The target was acireductone dioxygenase, with the sequence: MEKKKIVVRKEDALKKVFKGVSLDSLAVGEKSMVTKMNYVKGNFATTHQHPHEQCGYVISGEYRLKVETPEEEIDVLLHVGDSYAIPGNTPHSFEVLEGGEVVDVFTPQREDYL

The starting binder was a nanobody (VHH), with the sequence: EVKLVESGGGLVQPGGSLRLSCAASGSISDLNAIGWYRQTPGKQRDLVADIWGKSYTNYGDSVKGRFTISRDNTKNTVYLQMNSLKPEDTAVYYCYGLVEFEAPYWGQGTQVTVSS

Backbone model:
């Protein structure tokens, strides 16, 4: 198994595209990973879930986040500087209203992105 | 496009075992996850188990310790070993596949009935 790099430079990011949504896989640690999503208007992650906890930070753009927890239903607009922490196995959707960049940190790492 | 075909359902007594199979074909290299949901009449589908990427497994709380999901990449087949079955495991079991940012692909379902 190759040693993981502590530092990943932007030019060395692993770039992936899923159904027209561009993302960069950045640093990958033993327990978590950092990705950067490069969204354009019209990109839309319809309601889904995954076991990985997802913590995000909005660099730019405007988004609509919906999250369904046992206690509440969240439906909010996200702007520059906003953040979220979506627990594992929690249904959520993410609509791009204005294109931009978002950092998502997954715990554990998204092996399917590698 | 991904096609999923389940097999292995049937009638079993409480405490028994079954093994489900799901054969995947088509654009299977695009799958982020593959696994099973189950559904009883009038209820939403509930996660049973899935595999993310090559090896990350995830289980619903009610089946942890009793069910094991596994994958044979040479056959593009995912298995669900169901042990210590209970009447409440009675459901239609659906294989599903997920491609990121797409609606899930579903199989036709296979009935599992746990009854004396």
């Amino acid at each position: 198994m190759e040693k993981k790099k502590i530092v990943v430079r932007k030019e060395d990011a692993l770039k992936k595209v899923f159904k027209g949504v561009s993302l960069d896989s950045l640093a990958v640690g033993e327990k978590s990973m950092v990705t950067k999503m490069n969204y354009v208007k019209g990109n839309f992650a319809t309601t889904h879930q995954h076991p990985h906890e997802q913590c995000g930070y909005v660099i730019s753009g405007e988004y609509r986040l919906k999250v369904e927890t046992p206690e509440e239903e969240i439906d909010v607009l996200l702007h520059v500087g906003d953040s979220y922490a979506i627990p594992g196995n929690t249904p959520h959707s993410f609509e791009v209203l204005e294109g931009g960049e978002v950092v998502d940190v997954f715990t554990p790492q998204r092996e399917d992105y590698l | 496009e991904v096609k999923l075909v389940e097999s292995g359902g049937g009638l079993v007594q409480p405490g028994g075992s079954l093994r489900l199979s799901c054969a995947a074909s088509g654009s299977i290299s695009d799958l982020n996850a593959i696994g099973w949901y189950r559904q009883t009449p009038g209820k939403q589908r509930d996660l049973v188990a899935d595999i993310w990427g090559k090896s990350y497994t995830n289980y619903g709380d009610s089946v942890k310790g009793r069910f094991t999901i596994s994958r044979d990449n040479t056959k593009n087949t995912v298995y669900l070993q169901m042990n210590s079955l209970k009447p409440e495991d009675t459901a239609v079991y659906y294989c599903y596949g997920l491609v990121e940012f797409e609606a899930p692909y579903w199989g036709q379902g296979t009935q599992v009935t746990v009854s004396s």

At the site, the nanobody's CDR2 loop laid W52 against target H50, P51, H52 and R110, and Y56 against target P51 and P108. Binder K54 and S55 hydrogen-bonded to target E111, and N32 of CDR1 to target D112. From CDR3, E100 formed a salt bridge with target R110, while F101 nestled among the target's hydrophobic F18, V21, M37 and A45.

Residues are numbered sequentially along each chain, not by an antibody scheme. All structures, and all effects on binding inferred from them, were computed rather than measured.

## Round 1: P104Y

Given P104Y, the binder was predicted to bind the target better. The CDR3 proline had made no lasting contact, whereas tyrosine rested against target H48 and hydrogen-bonded to the backbone of target Q49. Binder W52 also reached target Q49, and binder E100 bonded to target H48. These gains presumably outweighed the packing that binder E100 and F101 lost with target F18 and M37, respectively. The variant became the current lead.

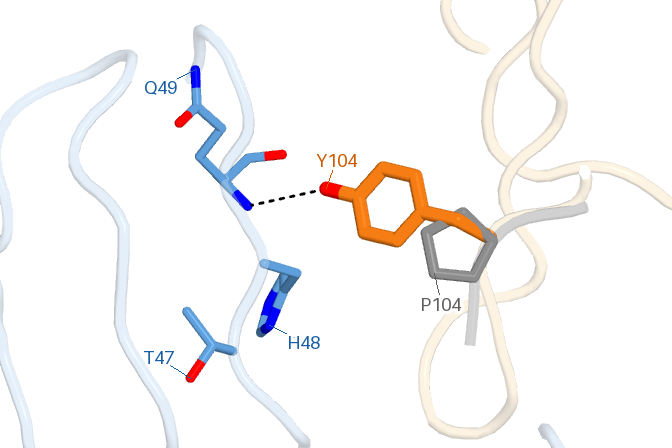
P104Y beside target T47, H48 and Q49, with the old side chain gray, the new one orange and target residues blue. The close-ups each come from a single predicted structure, whose polar contacts are dashed; the discussion ignores those that don't recur across predictions.

## Round 2: V99I

The modelled grip of the V99I variant neither tightened nor loosened. Neither side chain at this CDR3 position engaged the target steadily, so the extra carbon apparently had nothing to press against. The lead kept valine.

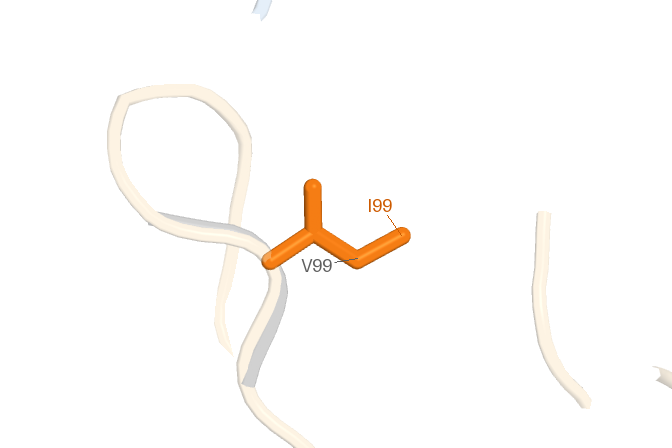
V99I, with no target residue near enough to draw.

## Round 3: Y104L

For this binder, Y104L was predicted to hinder binding. Leucine only grazed target T47, giving up the packing on target H48 and the bond to target Q49. Binder V99 and E102 gained contacts with target K19, and binder F101 traded target F18 for M37, but this seemingly could not replace the ring and its hydroxyl. Tyrosine stayed.

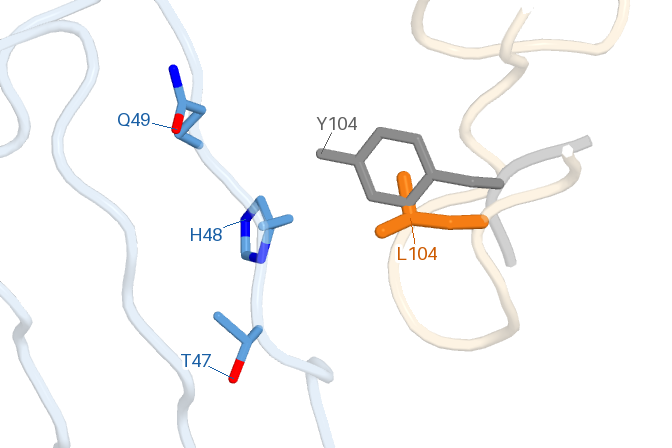
Y104L beside target T47, H48 and Q49.

## Round 4: K54I

With K54I, the binder was expected to bind about as before. In the current lead, this CDR2 lysine only brushed target E111. Isoleucine made a backbone hydrogen bond to that residue, an interaction that needs no particular side chain. The swap was not kept.

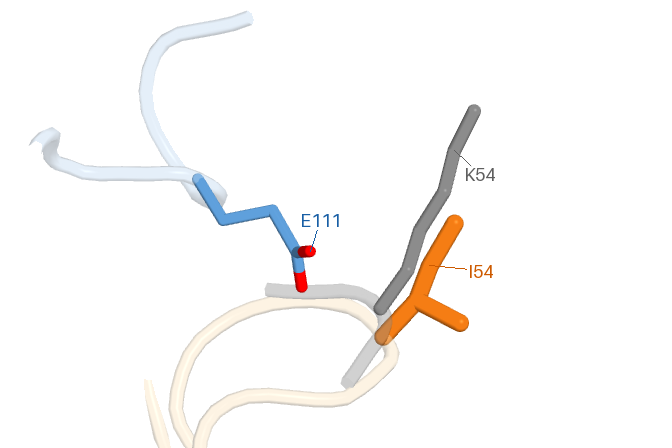
K54I next to target E111.

## Round 5: G53I+F101L

The computed grip of the G53I+F101L variant loosened sharply. Binder G53 had lain at the edge of target E111 and D112, and binder F101 against target F18, V21 and A45, but the variant could not be placed reliably. Crowding in CDR2 or poorer filling of the hydrophobic patch could have been responsible. Both swaps were dropped.

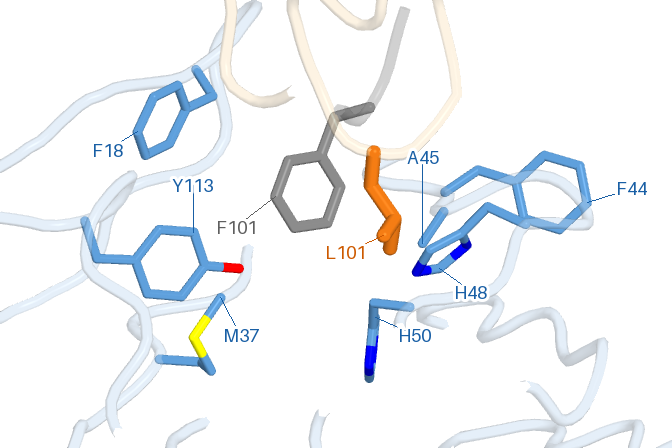
F101L, overlaid on the lead's pose, among target residues including F18, M37, F44 and A45.

## Round 6: Y56K+F101Y

Y56K+F101Y greatly hindered predicted binding, and no trustworthy complex emerged. The first swap removed the ring that had covered target P51 and P108, and the second added a polar hydroxyl to the ring facing target F18 and V21. Either could plausibly have spoiled a nonpolar contact, and neither was carried forward.

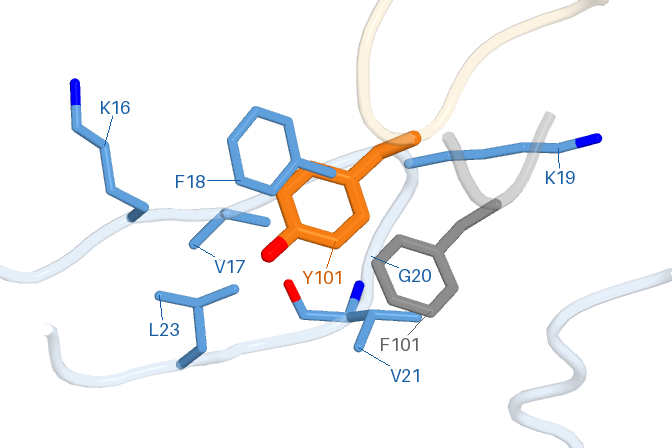
F101Y, superimposed on the lead's pose, near target residues including F18, K19 and V21.

## Round 7: Y104D

Given Y104D, the binder was predicted to bind far worse. Aspartate lost the tyrosine's hold on target H48 and Q49 and found no stable partner, although binder F101 regained target M37. Together with the leucine result, this suggested that the position rewarded a long aromatic side chain able to donate a hydrogen bond. The lead was unchanged.

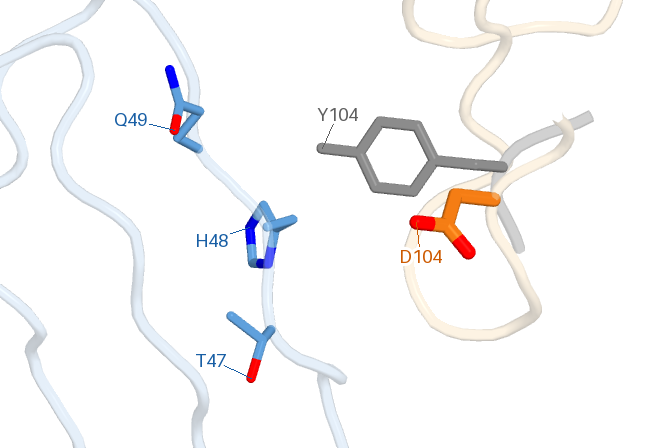
Y104D beside target T47, H48 and Q49.

## Round 8: G53N+N58Q

The modelled grip of the G53N+N58Q variant loosened greatly. Binder N58 had leaned on target P51, and binder G53 had skirted target E111 and D112. With no dependable pose for the variant, contacts could not explain the loss. Glycine permits backbone shapes that other residues resist, but the longer glutamine might equally have been at fault. The pair was discarded.

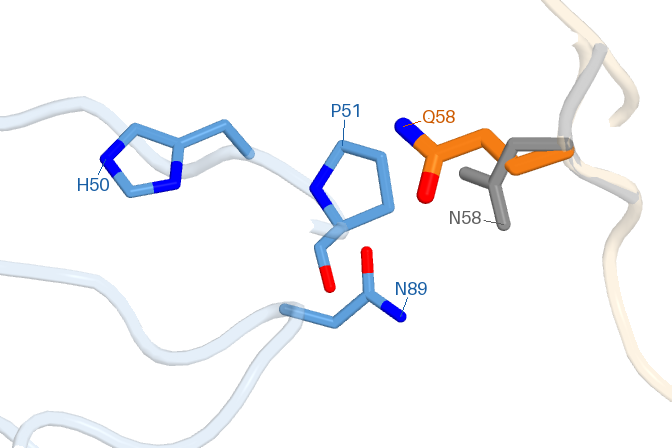
N58Q, laid onto the lead's pose, with target H50, P51 and N89.

## Round 9: G53R+F101T

For this binder, G53R+F101T was computed to hinder binding severely, and its placement was uncertain. Threonine was probably too small and polar to cover target F18, V21 and A45, while arginine put a bulky side chain where there had been none. The two effects could not be separated, and the current lead stood.

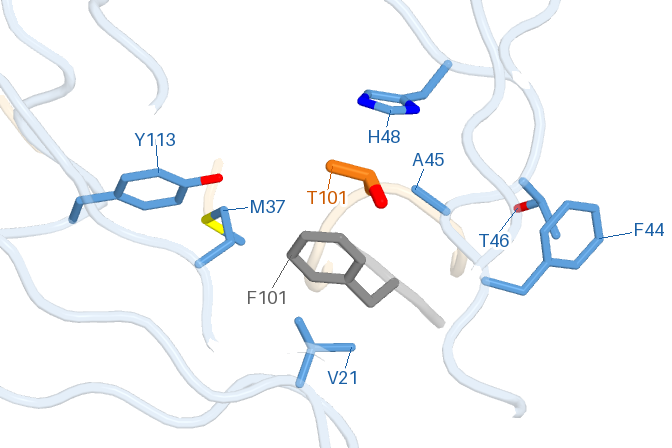
F101T, overlaid on the lead's pose, near target residues including V21, M37 and A45.

## Round 10: E100Q

With E100Q, the binder was expected to bind no differently. Glutamate had formed a salt bridge with target R110, but close to the like charge of target D112. Glutamine hydrogen-bonded to R110 instead, keeping the bond to target H48 and the packing on target Y113, though not the bond to Y113. Binder F101 also regained target M37. Relief from repulsion may have balanced the lost attraction. Glutamate was retained.

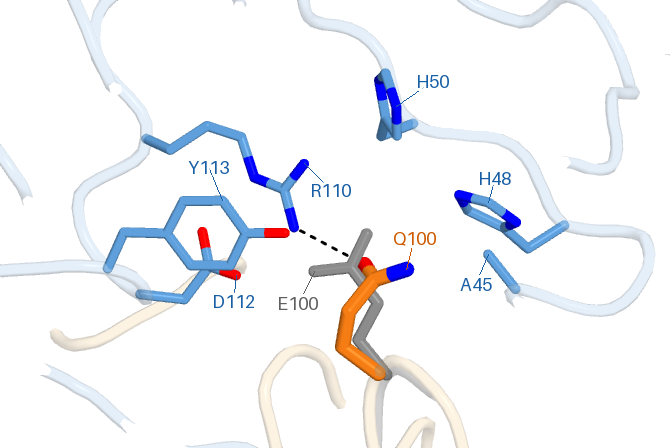
E100Q among target residues including H48, R110, D112 and Y113.

## Round 11: K54P+T57L

The predicted grip of the K54P+T57L variant was essentially unchanged. Proline settled against target E111, which lysine had only skimmed, while binder position 57 made no persistent contact before or after. The added packing appeared to be worth little, and the pair was set aside.

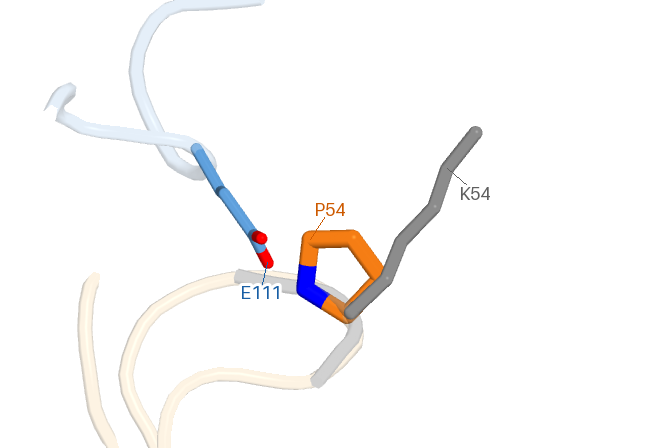
K54P next to target E111.

## Round 12: N58T

N58T was binding-neutral in the model. Threonine rested on target P51 as asparagine had, while binder Y56 gained target H52 and binder W52 lost target Q49. This looked like an even exchange, and the lead kept N58.

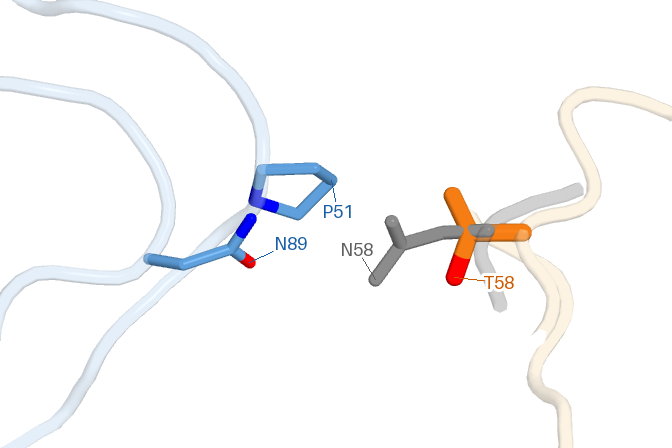
N58T beside target P51 and N89.

## Round 13: E100K

Given E100K, the binder was predicted to bind far worse. Glutamate had engaged target H48, R110 and Y113, whereas the lysine variant had no credible bound position. Because neutral glutamine had been tolerated, the likely problem was a longer, positive side chain beside target R110, more than the loss of negative charge. The swap was rejected.

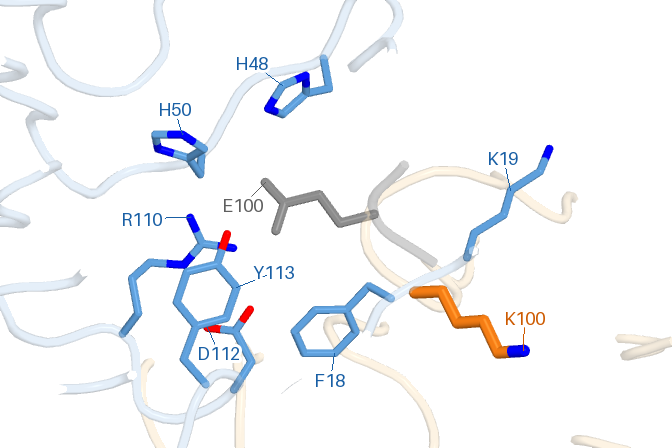
E100K, superimposed on the lead's pose, with target residues including H48, R110, D112 and Y113.

## Round 14: L98F+A103P

The computed grip of the L98F+A103P variant tightened. Neither original CDR3 residue had touched the target consistently. Phenylalanine now lay against target H48, and proline lightly met target T46. Binder F101 extended its packing to target M37 and Y39, while binder E100 gained target F18 and lost its bond to target H48. The new ring, a stiffer loop or both may have helped, but neither swap was tried alone. This variant became the current lead.

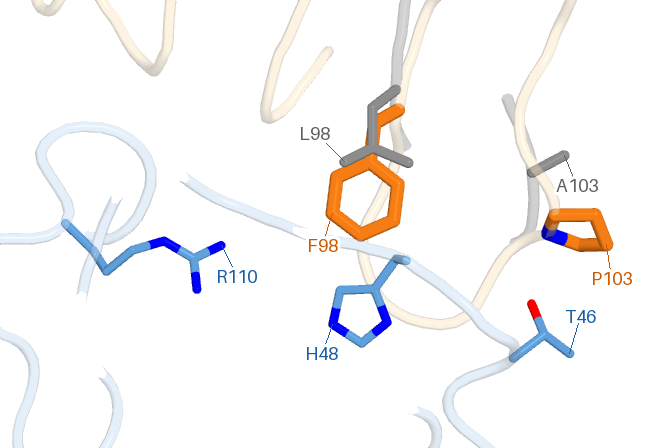
L98F+A103P with target T46, H48 and R110.

## Round 15: F98Y

For this binder, F98Y was predicted to be neutral. Either ring lay against target H48, and the hydroxyl gained no hydrogen bond, suggesting that the ring alone supplied the contact. Phenylalanine stayed.

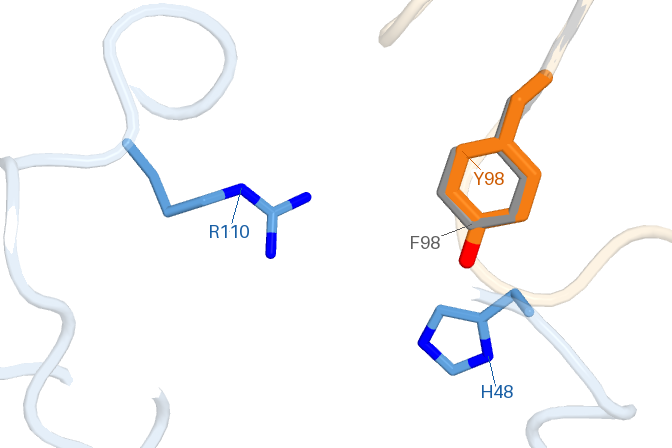
F98Y near target H48 and R110.

## Round 16: K54H

With K54H, the binder was expected to bind much the same. Lysine in the current lead and histidine in the variant both made a backbone hydrogen bond with target E111, again implying that this side chain mattered little. Lysine was retained.

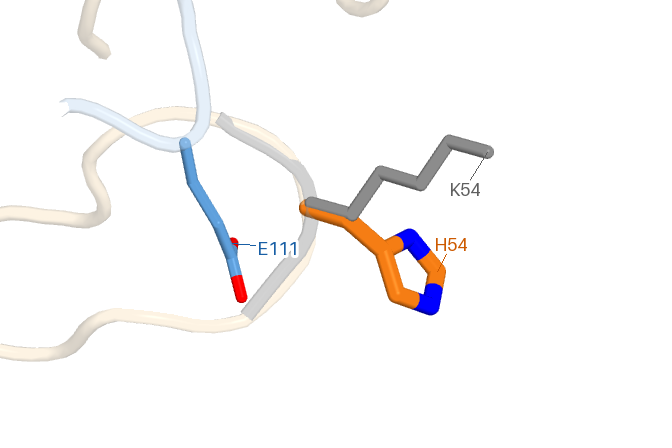
K54H next to target E111.

## The resulting design

The best design carried L98F+A103P+P104Y. It was predicted to bind far better than the starting nanobody, and its interface was modelled with confidence.

Its sequence was: EVKLVESGGGLVQPGGSLRLSCAASGSISDLNAIGWYRQTPGKQRDLVADIWGKSYTNYGDSVKGRFTISRDNTKNTVYLQMNSLKPEDTAVYYCYGFVEFEPYYWGQGTQVTVSS

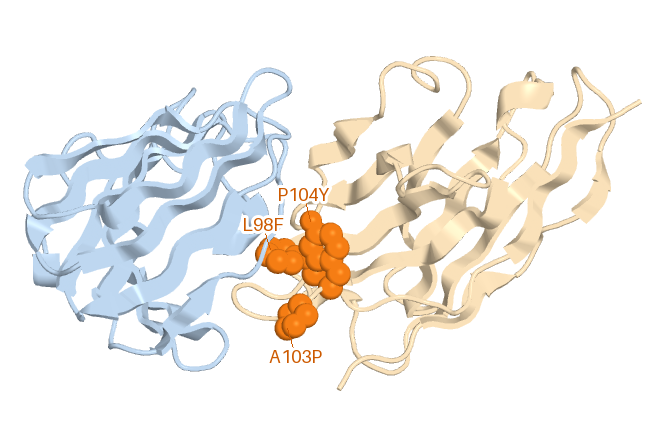
The whole final complex, with the target pale blue, the binder pale orange and the side chains changed by L98F+A103P+P104Y as orange spheres.

## What this target wants

The predictions favored aromatic side chains in CDR3: tyrosine at 104 to reach target H48 and the Q49 backbone, and phenylalanine or tyrosine at 98, alongside P103, to meet the same histidine. Binder F101 covered the target's hydrophobic F18, V21, M37, Y39 and A45, and binder position 100 suited glutamate or glutamine facing target R110. In CDR2, W52 and Y56 packed around target P51, while binder S55 and N32 bonded to the target's acidic E111 and D112, although no swap isolated these contributions.

The predictions disfavored leucine or aspartate at binder position 104 and lysine at 100. Every pair that replaced binder G53 or F101 fared far worse, so keeping both was the cautious reading, even though neither was changed alone. The swaps tried at binder positions 54, 57 and 99, like N58T, were tolerated but brought no predicted gain.